# Editing a minibinder against a RimJ/RimL family acetyltransferase

Our target, a RimJ/RimL family protein N-acetyltransferase from Thermoactinomycetaceae: MFTGEKTRLRAFREEDTDRFVEWESDLETRLLMDDAIPFPPQPEKLRSLPETLGSKENAFLLAVETLDGEFIGSLALFDINWHHRFARIGISIGKPYQGKGYGTDAIRVLADFAFQQMNLRKIKLTVFAFNRRAIRAYQKCGFQVEGILREELYRNGRYHDVLVMGLLRSDFALKERDSDLSGQS

Our starting binder, 68 residues long: GSFFADDYDEDEDDDEEDQEEWDALLDELLDAAAVYDRAARNGDPDAAEALRRYRRKMRELNDFGRER

Predicted starting complex, target first:
């Protein structure tokens, strides 16, 4: 349910906070994942973010760890729409653990939970058009480009496009198993 | 609010030719979107064709993702 091939999702622990704040404070990471004005980080707000997000009825934040139990990042569902059965997803993997397939595995674990246990129909995200590694990684998880938000992001004197991507439950199940056909009505 | 456009890595199974093809498809989609936007704003008689190209490029990029 929460364990994949390379990662496990779990609740945040107090011991995760220092690494979380360190990685979320990194400017390069913030410029790739956060559309806010890149003011200097406020460590106190970052420290409270897991509790603040987890207290909302339409959002939650999970810790990502390796199968050996090492904290390597965070994963969230937010803007959950319980009537229309969709949510937004976000992920942040610490720099030392990038490039190893952890992010893709963690997203697949969360997507399976969202579709099977939360009865969501769709997971969606926005991603900066220049963040090509993220776009390709989401495609490997089954996300598809649904649209382009023109000139949505301003950085360094230029406007940049933002892609809208979505993953339907049926698209996610496409590669699951041959046996699913016999078990479905 | 914040949204996470995370920079997590591709699987190491992508070779350089697949990466180059994918980059070209994305570049072509972004260009097609810009061309359509300009043609539609200006009332260009080619706006309908620009829209068809934009939709085709989106399908091509998405099809690449499914085929790997």
């Amino acid at each position: 349910m929460f364990t994949g091939e390379k990662t496990r999702l779990r609740a945040f622990r107090e011991e995760d906070t220092d690494r979380f704040v360190e990685w979320e404070s990194d400017l390069e990471t913030r410029l790739l994942m956060d559309d806010a004005i890149p003011f200097p980080p406020q460590p106190e707000k970052l420290r409270s973010l897991p509790e603040t997000l987890g207290s909302k009825e339409n959002a939650f934040l999970l810790a990502v760890e390796t199968l050996d139990g090492e904290f390597i990042g965070s994963l969230a569902l937010f803007d959950i729409n319980w009537h229309h059965r969709f949510a937004r997803i976000g992920i942040s993997i610490g720099k030392p653990y990038q490039g190893k397939g952890y992010g893709t595995d963690a997203i697949r674990v969360l997507a399976d939970f969202a579709f099977q246990q939360m009865n969501l129909r769709k997971i969606k995200l926005t991603v900066f058009a220049f963040n090509r590694r993220a776009i390709r990684a989401y495609q490997k998880c089954g996300f598809q480009v649904e649209g382009i938000l023109r000139e949505e992001l301003y950085r360094n004197g230029r406007y940049h496009d933002v892609l809208v991507m979505g993953l339907l439950r049926s698209d996610f199940a496409l590669k699951e198993r041959d046996s699913d056909l016999s078990g479905q009505s | 609010g914040s949204f996470f456009a995370d920079d997590y890595d591709e699987d190491e199974d992508d070779d350089e030719e697949d990466q180059e093809e994918w980059d070209a498809l994305l570049d072509e989609l972004l260009d097609a979107a810009a061309v359509y936007d300009r043609a539609a704003r200006n009332g260009d008689p080619d706006a309908a064709e620009a829209l068809r190209r934009y939709r085709r490029k989106m399908r091509e990029l998405n099809d690449f993702g499914r085929e790997r």

The binder is an acidic loop followed by two helices. The loop reaches toward target I91, T104 and F128, while the helices lie against a target helix bearing R132, I135, R136 and Q139, and the stretch from Q144 to R150.

The structures and binding effects we discuss are a model's predictions, plausible perhaps, but never measured. We compare each variant with the baseline, the best design so far.

## L30Q and Y54T

Introduced into the binder, L30Q and Y54T give a predicted affinity that is severely compromised. In the baseline, L30 in the first helix rests against target A129, and Y54 in the second grazes target G147 and I148. The variant cannot be placed reliably, so we have no new contacts to read. Both edits remove nonpolar surface, a plausible cause, but we cannot divide the blame.

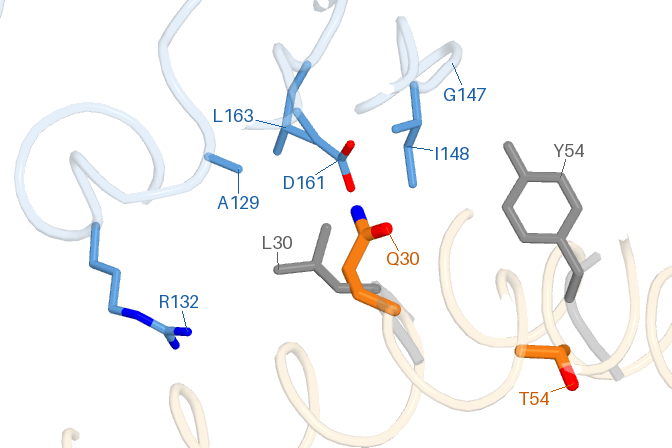
L30Q and Y54T laid onto the earlier pose near target A129, G147 and I148, with old side chains gray, new ones orange and target residues blue. Dashes in these pictures mark polar contacts in a single prediction; the discussion ignores those that don't recur across predictions.

## A33S and L61F

Judged against the baseline, A33S with L61F confers improved predicted binding. Binder position 33, in the first helix, brushes target I148 either way. In the second helix, L61 offers a backbone hydrogen bond to target Q139; F61 keeps it and adds packing against I135, Q139 and V145. The larger ring probably fills a mostly nonpolar patch, though it is not tested alone. We carry both edits forward.

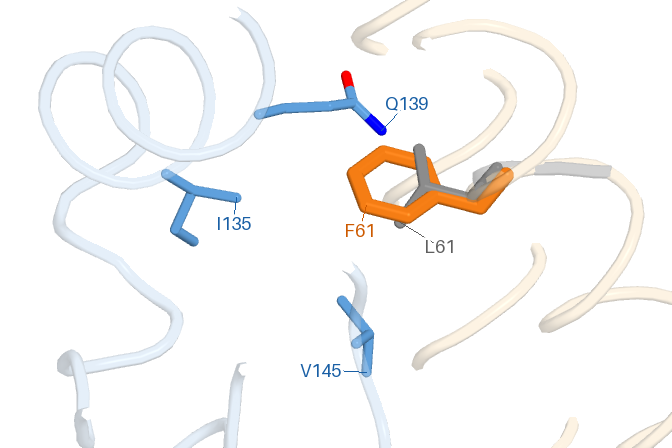
L61F with target I135, Q139 and V145.

## D6K and G65L

The D6K, G65L variant is predicted to bind about as strongly as the baseline. In the binder's loop, lysine gives up the contact D6 has with target L32. In the second helix, leucine turns a glancing approach into packing against target R136, Q139 and K140. But the pose shifts and binder M58 loses target E146, so gains and losses may cancel. The baseline stands.

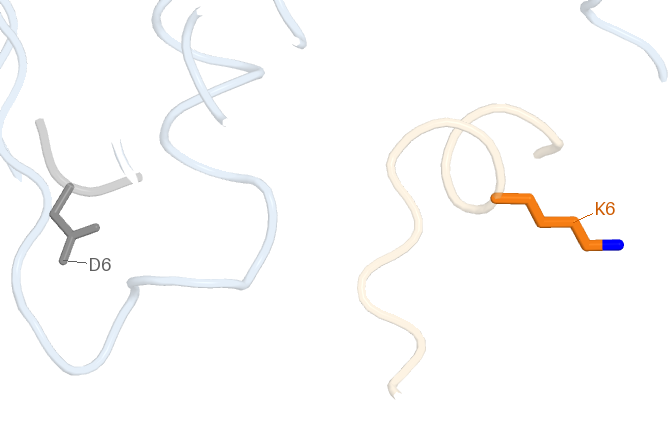
D6K, with the old binder laid onto the new pose and no target residue close enough to draw.

## F4M and L26N

Were the binder to take on F4M and L26N, we would expect a large loss of binding. Loop residue 4 keeps target M33 and even adds V127 and F128. In the first helix, however, L26 lies against target R132, which asparagine hardly reaches. Arginine's long carbon stem can be a good partner for leucine, so losing that fit may matter, as may losing the ring of F4.

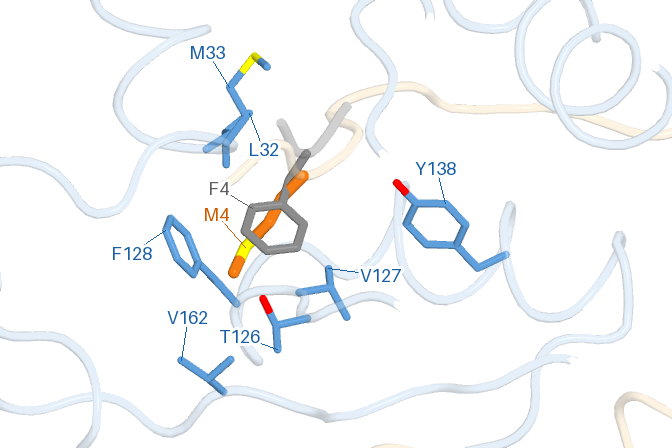
F4M with target M33, V127 and F128.

## D7E and Y8F

D7E and Y8F give a predicted affinity that is essentially conserved. Binder D7 contacts target G103 and hydrogen-bonds to the backbone of T104; the longer glutamate instead forms a salt bridge with target R133. Meanwhile, binder residue 8 loosens against R133. This looks like an even trade, and we keep the baseline. Notice that these loop residues already have different partners than in the starting design, so loop contacts deserve caution.

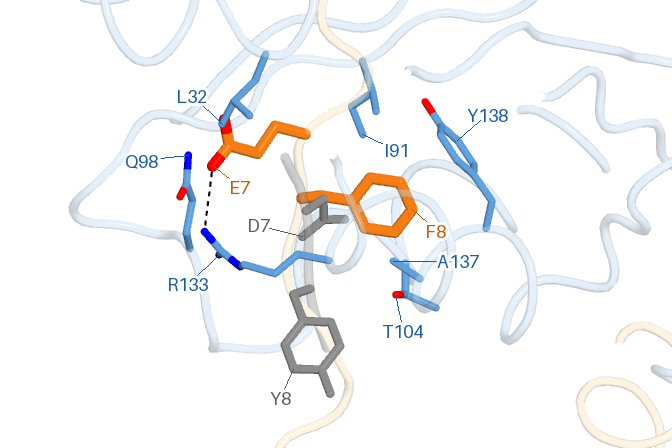
D7E and Y8F with target T104 and R133.

## S2E and M58I

Against the baseline, S2E with M58I confers no clear change in predicted binding. Loop residue 2 only skims target M33, D34 and R88 in either form. In the second helix, M58 lies against target V145 and E146, while the shorter, branched isoleucine just reaches V145. Methionine's closer fit seems dispensable in this pairing. Neither edit is kept.

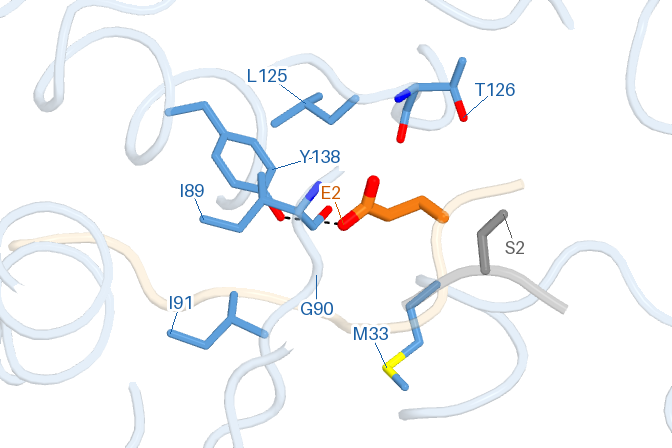
S2E with target M33 and T126.

## A5F, D9E and D37K

The A5F, D9E, D37K variant is predicted to bind less strongly. In the loop, F5 replaces alanine's light touches with packing against target residues including L32, M33 and Y138, plus a backbone hydrogen bond to I91. Binder residue 9 moves from target T104 to G99 and K100. In the first helix, K37 still contacts target R150 but cannot form aspartate's salt bridge. That loss may outweigh the loop's gains.

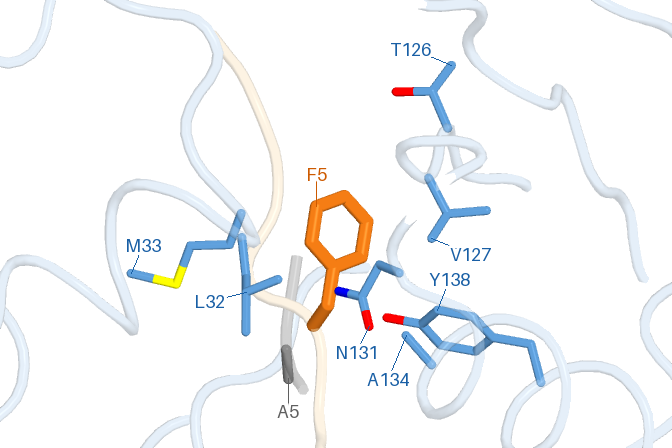
A5F with target L32, M33, V127 and Y138.

## A5L, E10R and L30K

With A5L, E10R and L30K, the expected result is a loss of binding. Binder L5 settles against target I91, G103, A137 and Y138, and R10 grazes target G99 where glutamate has no lasting partner. At helix position 30, lysine gives up leucine's contact with target A129 and puts positive charge near R132. Lost packing and repulsion are reasonable suspects.

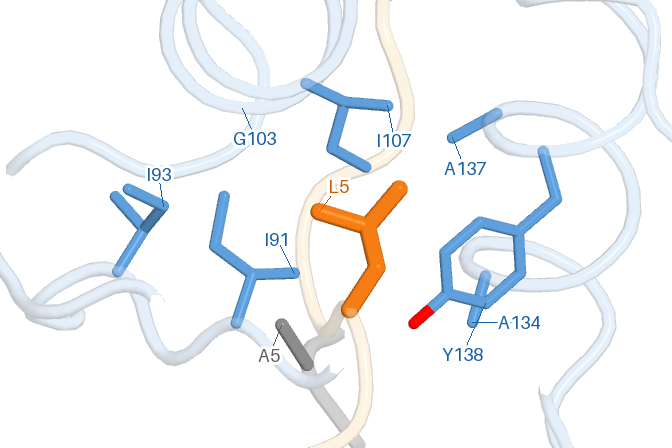
A5L with target I91, G103, A137 and Y138.

## F3Q, F4N and N62W

Together, F3Q, F4N and N62W give a sharply reduced predicted affinity. The loop phenylalanines touch target M33, F3 only lightly, and their polar replacements hold nothing. In the second helix, N62 contacts target Q144 and V145 and hydrogen-bonds to the V145 backbone; tryptophan retains only Q144. Binder L29 also loses target I148. A small amide seems suited to this strand, though the lost rings could matter as much.

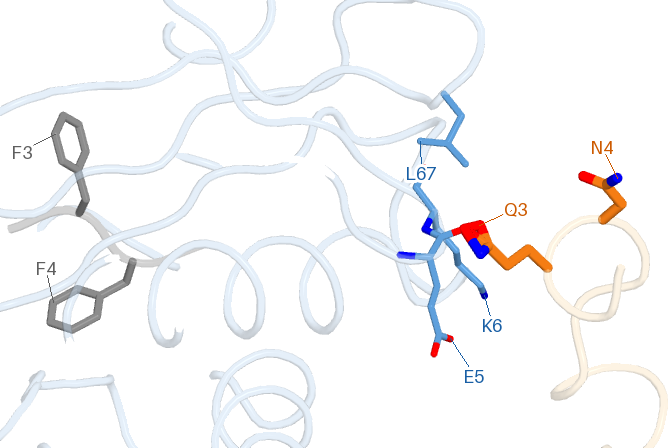
F4N and F3Q, with the old binder laid onto the new pose and target E5, K6 and L67 drawn.

## D15T, A40R and R68H

Compared with the baseline, D15T, A40R and R68H confer improved predicted binding. Loop residue 15 stays clear of the target, and R40, in the first helix, newly approaches target R150, a like charge. The terminal H68 gains a backbone hydrogen bond to target R136 where arginine has no partner, and binder F3 gains target F78. Removing a positive side chain near R136 may help, but the contacts explain this result only partly. All three edits enter the baseline.

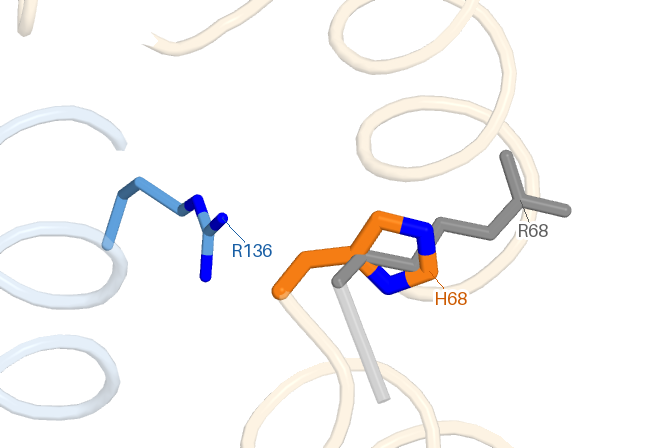
R68H with target R136.

## E10P and E12T

The E10P, E12T variant is expected to bind about as well as our new baseline. Proline loosens the contact of binder residue 10 with target R133, and residue 12 has no stable partner before or after. Apparently the loop can spare these acids. The baseline is unchanged.

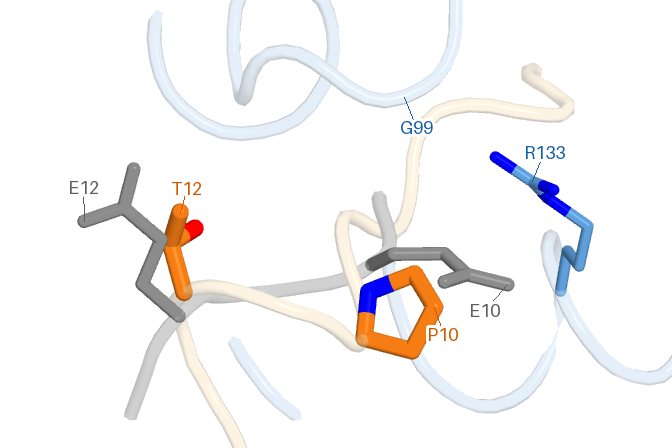
E10P and E12T with target G99 and R133.

## D37E and R66N

Were the binder to adopt D37E and R66N, the modelled result would be weaker binding. E37 preserves the salt bridge to target R150, and residue 66, in the second helix, still skims target Q144 and K175. Yet the pose shifts. Binder D9 gains a salt bridge to target K6, while binder F4, R41 and H68 lose target G90, E151 and R136, respectively. Perhaps side-chain length matters at 37, although R66N could also be responsible.

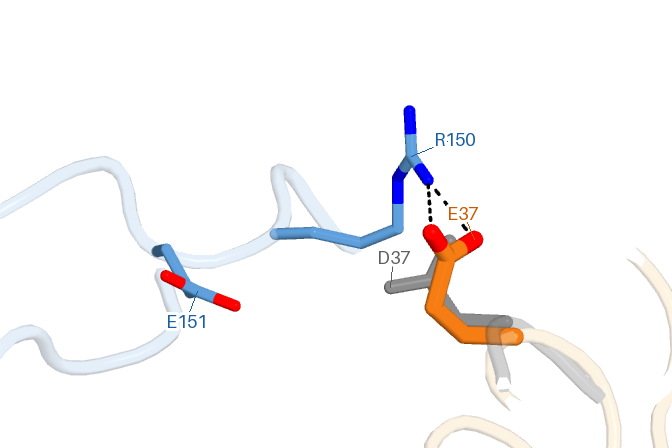
D37E with target R150 and E151.

## D23E and F61R

Placed in the binder, D23E and F61R give a predicted affinity that falls steeply. In the first helix, E23 maintains the salt bridge with target R132. R61 still contacts and hydrogen-bonds to target Q139, but abandons I135 and V145. Binder W22, R41 and H68 lose polar contacts too. A charged group probably suits this nonpolar patch poorly, which fits the earlier result with phenylalanine.

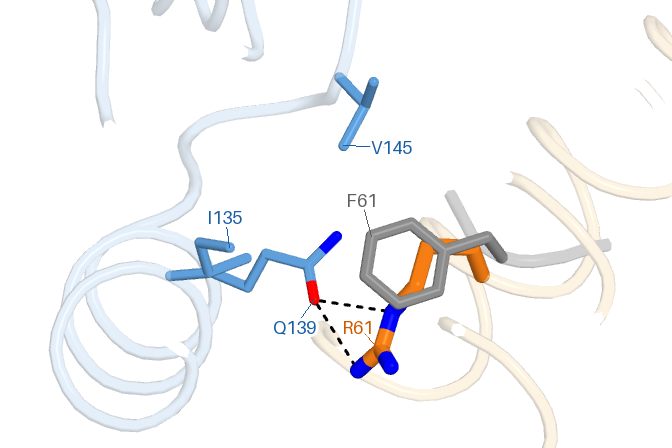
F61R with target I135, Q139 and V145.

## F4I, Y54M and F64E

Relative to the baseline, F4I, Y54M and F64E confer diminished predicted binding. Loop residue 4 moves from target G90 to V127 and Y138. In the second helix, M54 loses tyrosine's packing against target I148, and E64 loses phenylalanine's light touch on target R136. The loop gains contacts elsewhere, but binder H68 loses its hydrogen bond. Three rings go at once, so we cannot say which is missed.

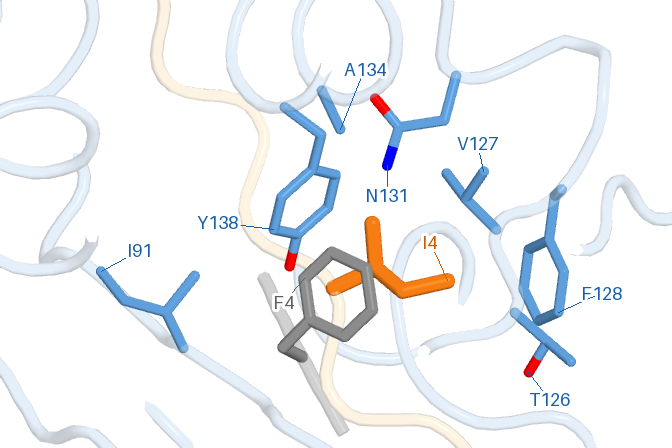
F4I with target V127 and Y138.

## F3L, A5G and L30F

The F3L, A5G, L30F variant roughly matches the baseline in predicted binding, from a shifted pose. In the loop, L3 trades target F78 and R88 for fainter contacts, and G5 makes a backbone hydrogen bond with target I91. Helix residue F30 retains target A129 and adds I148 and L163. Position 30 thus seems to accept a larger hydrophobic group, though we keep none of these edits.

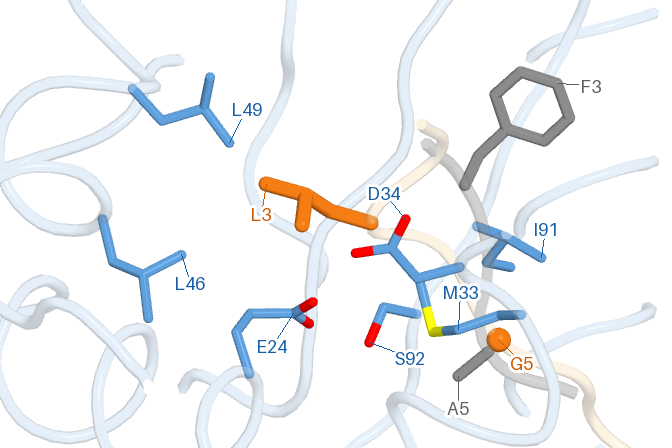
F3L and A5G with target E24, M33, I91 and S92.

## E10P, D11G and Q19M

If the binder took on E10P, D11G and Q19M, we would expect little change in binding. P10 again loosens from target R133, and G11 forfeits a salt bridge with target K140. In the first helix, M19 newly brushes target R136. New contacts from binder F4 to target I91, and from binder Y8 to target R133 and R136, may compensate. The baseline stays.

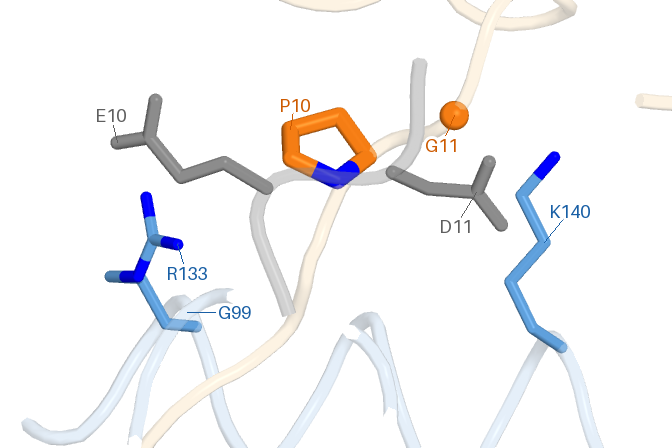
E10P and D11G with target G99, R133 and K140.

## S2H, L30E and D37V

S2H, L30E and D37V give a predicted affinity that is compromised. Loop residue H2 skims more of the target, including F78 and R88. Binder E30 gains a salt bridge with target R132, but leaves A129 and approaches the acidic D161. Binder V37 touches target R150 without a salt bridge, and binder R41 loses target E151. With either charge at position 30, then, the variant fares worse, suggesting that nonpolar packing matters more there.

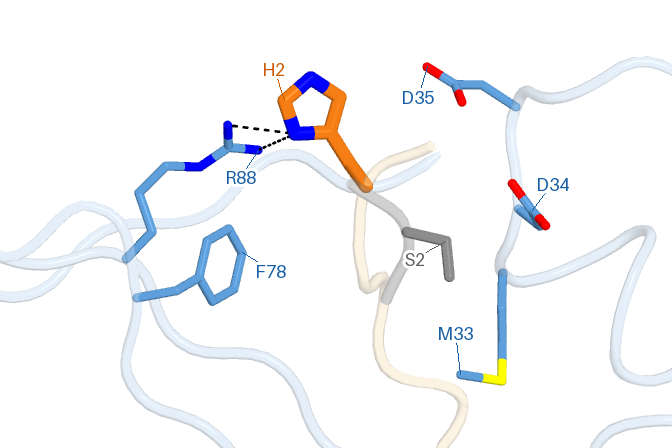
S2H with target M33, D34, D35, F78 and R88.

## The resulting design

The best design carries D15T, A33S, A40R, L61F and R68H, with a confidently modelled interface and better predicted binding than the start.

Its sequence: GSFFADDYDEDEDDTEEDQEEWDALLDELLDASAVYDRARRNGDPDAAEALRRYRRKMREFNDFGREH

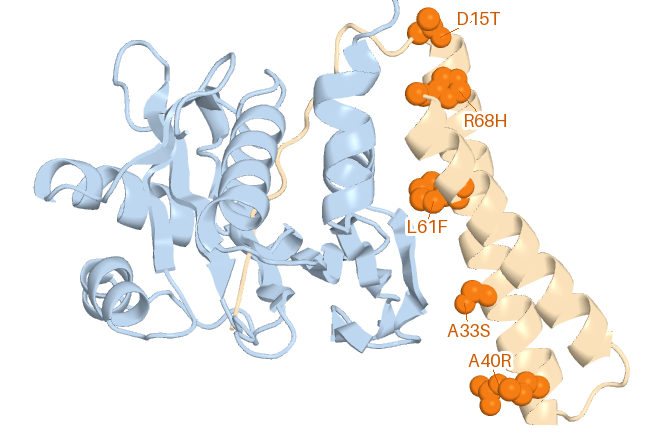
The final complex, with the target pale blue, the binder pale orange and side chains that differ from the start as orange spheres.

## What this target wants

Because edits come in groups, our lessons are inferences. The predictions favor hydrophobic side chains along the binder's helices: phenylalanine at 61 against target I135 and V145, leucine or phenylalanine at 30 against A129, leucine at 26 against R132, and tyrosine at 54 against I148. Binder W22 and L29 also sit in this interface, but are never varied.

Around that core, the favored design pairs binder D23 and D27 with target R132, binder D37 with target R150, and binder N62 with the backbone of target V145. It ends in histidine, whose backbone bonds to target R136. In the loop, every variant replacing F4 fares worse, while several acidic positions tolerate change.

The predictions argue against polar or charged replacements at binder positions 26, 30 and 61, against great bulk at 62, and against replacing D37, even with glutamate. Nor do they reward extra contacts that come at the expense of the helices' grip.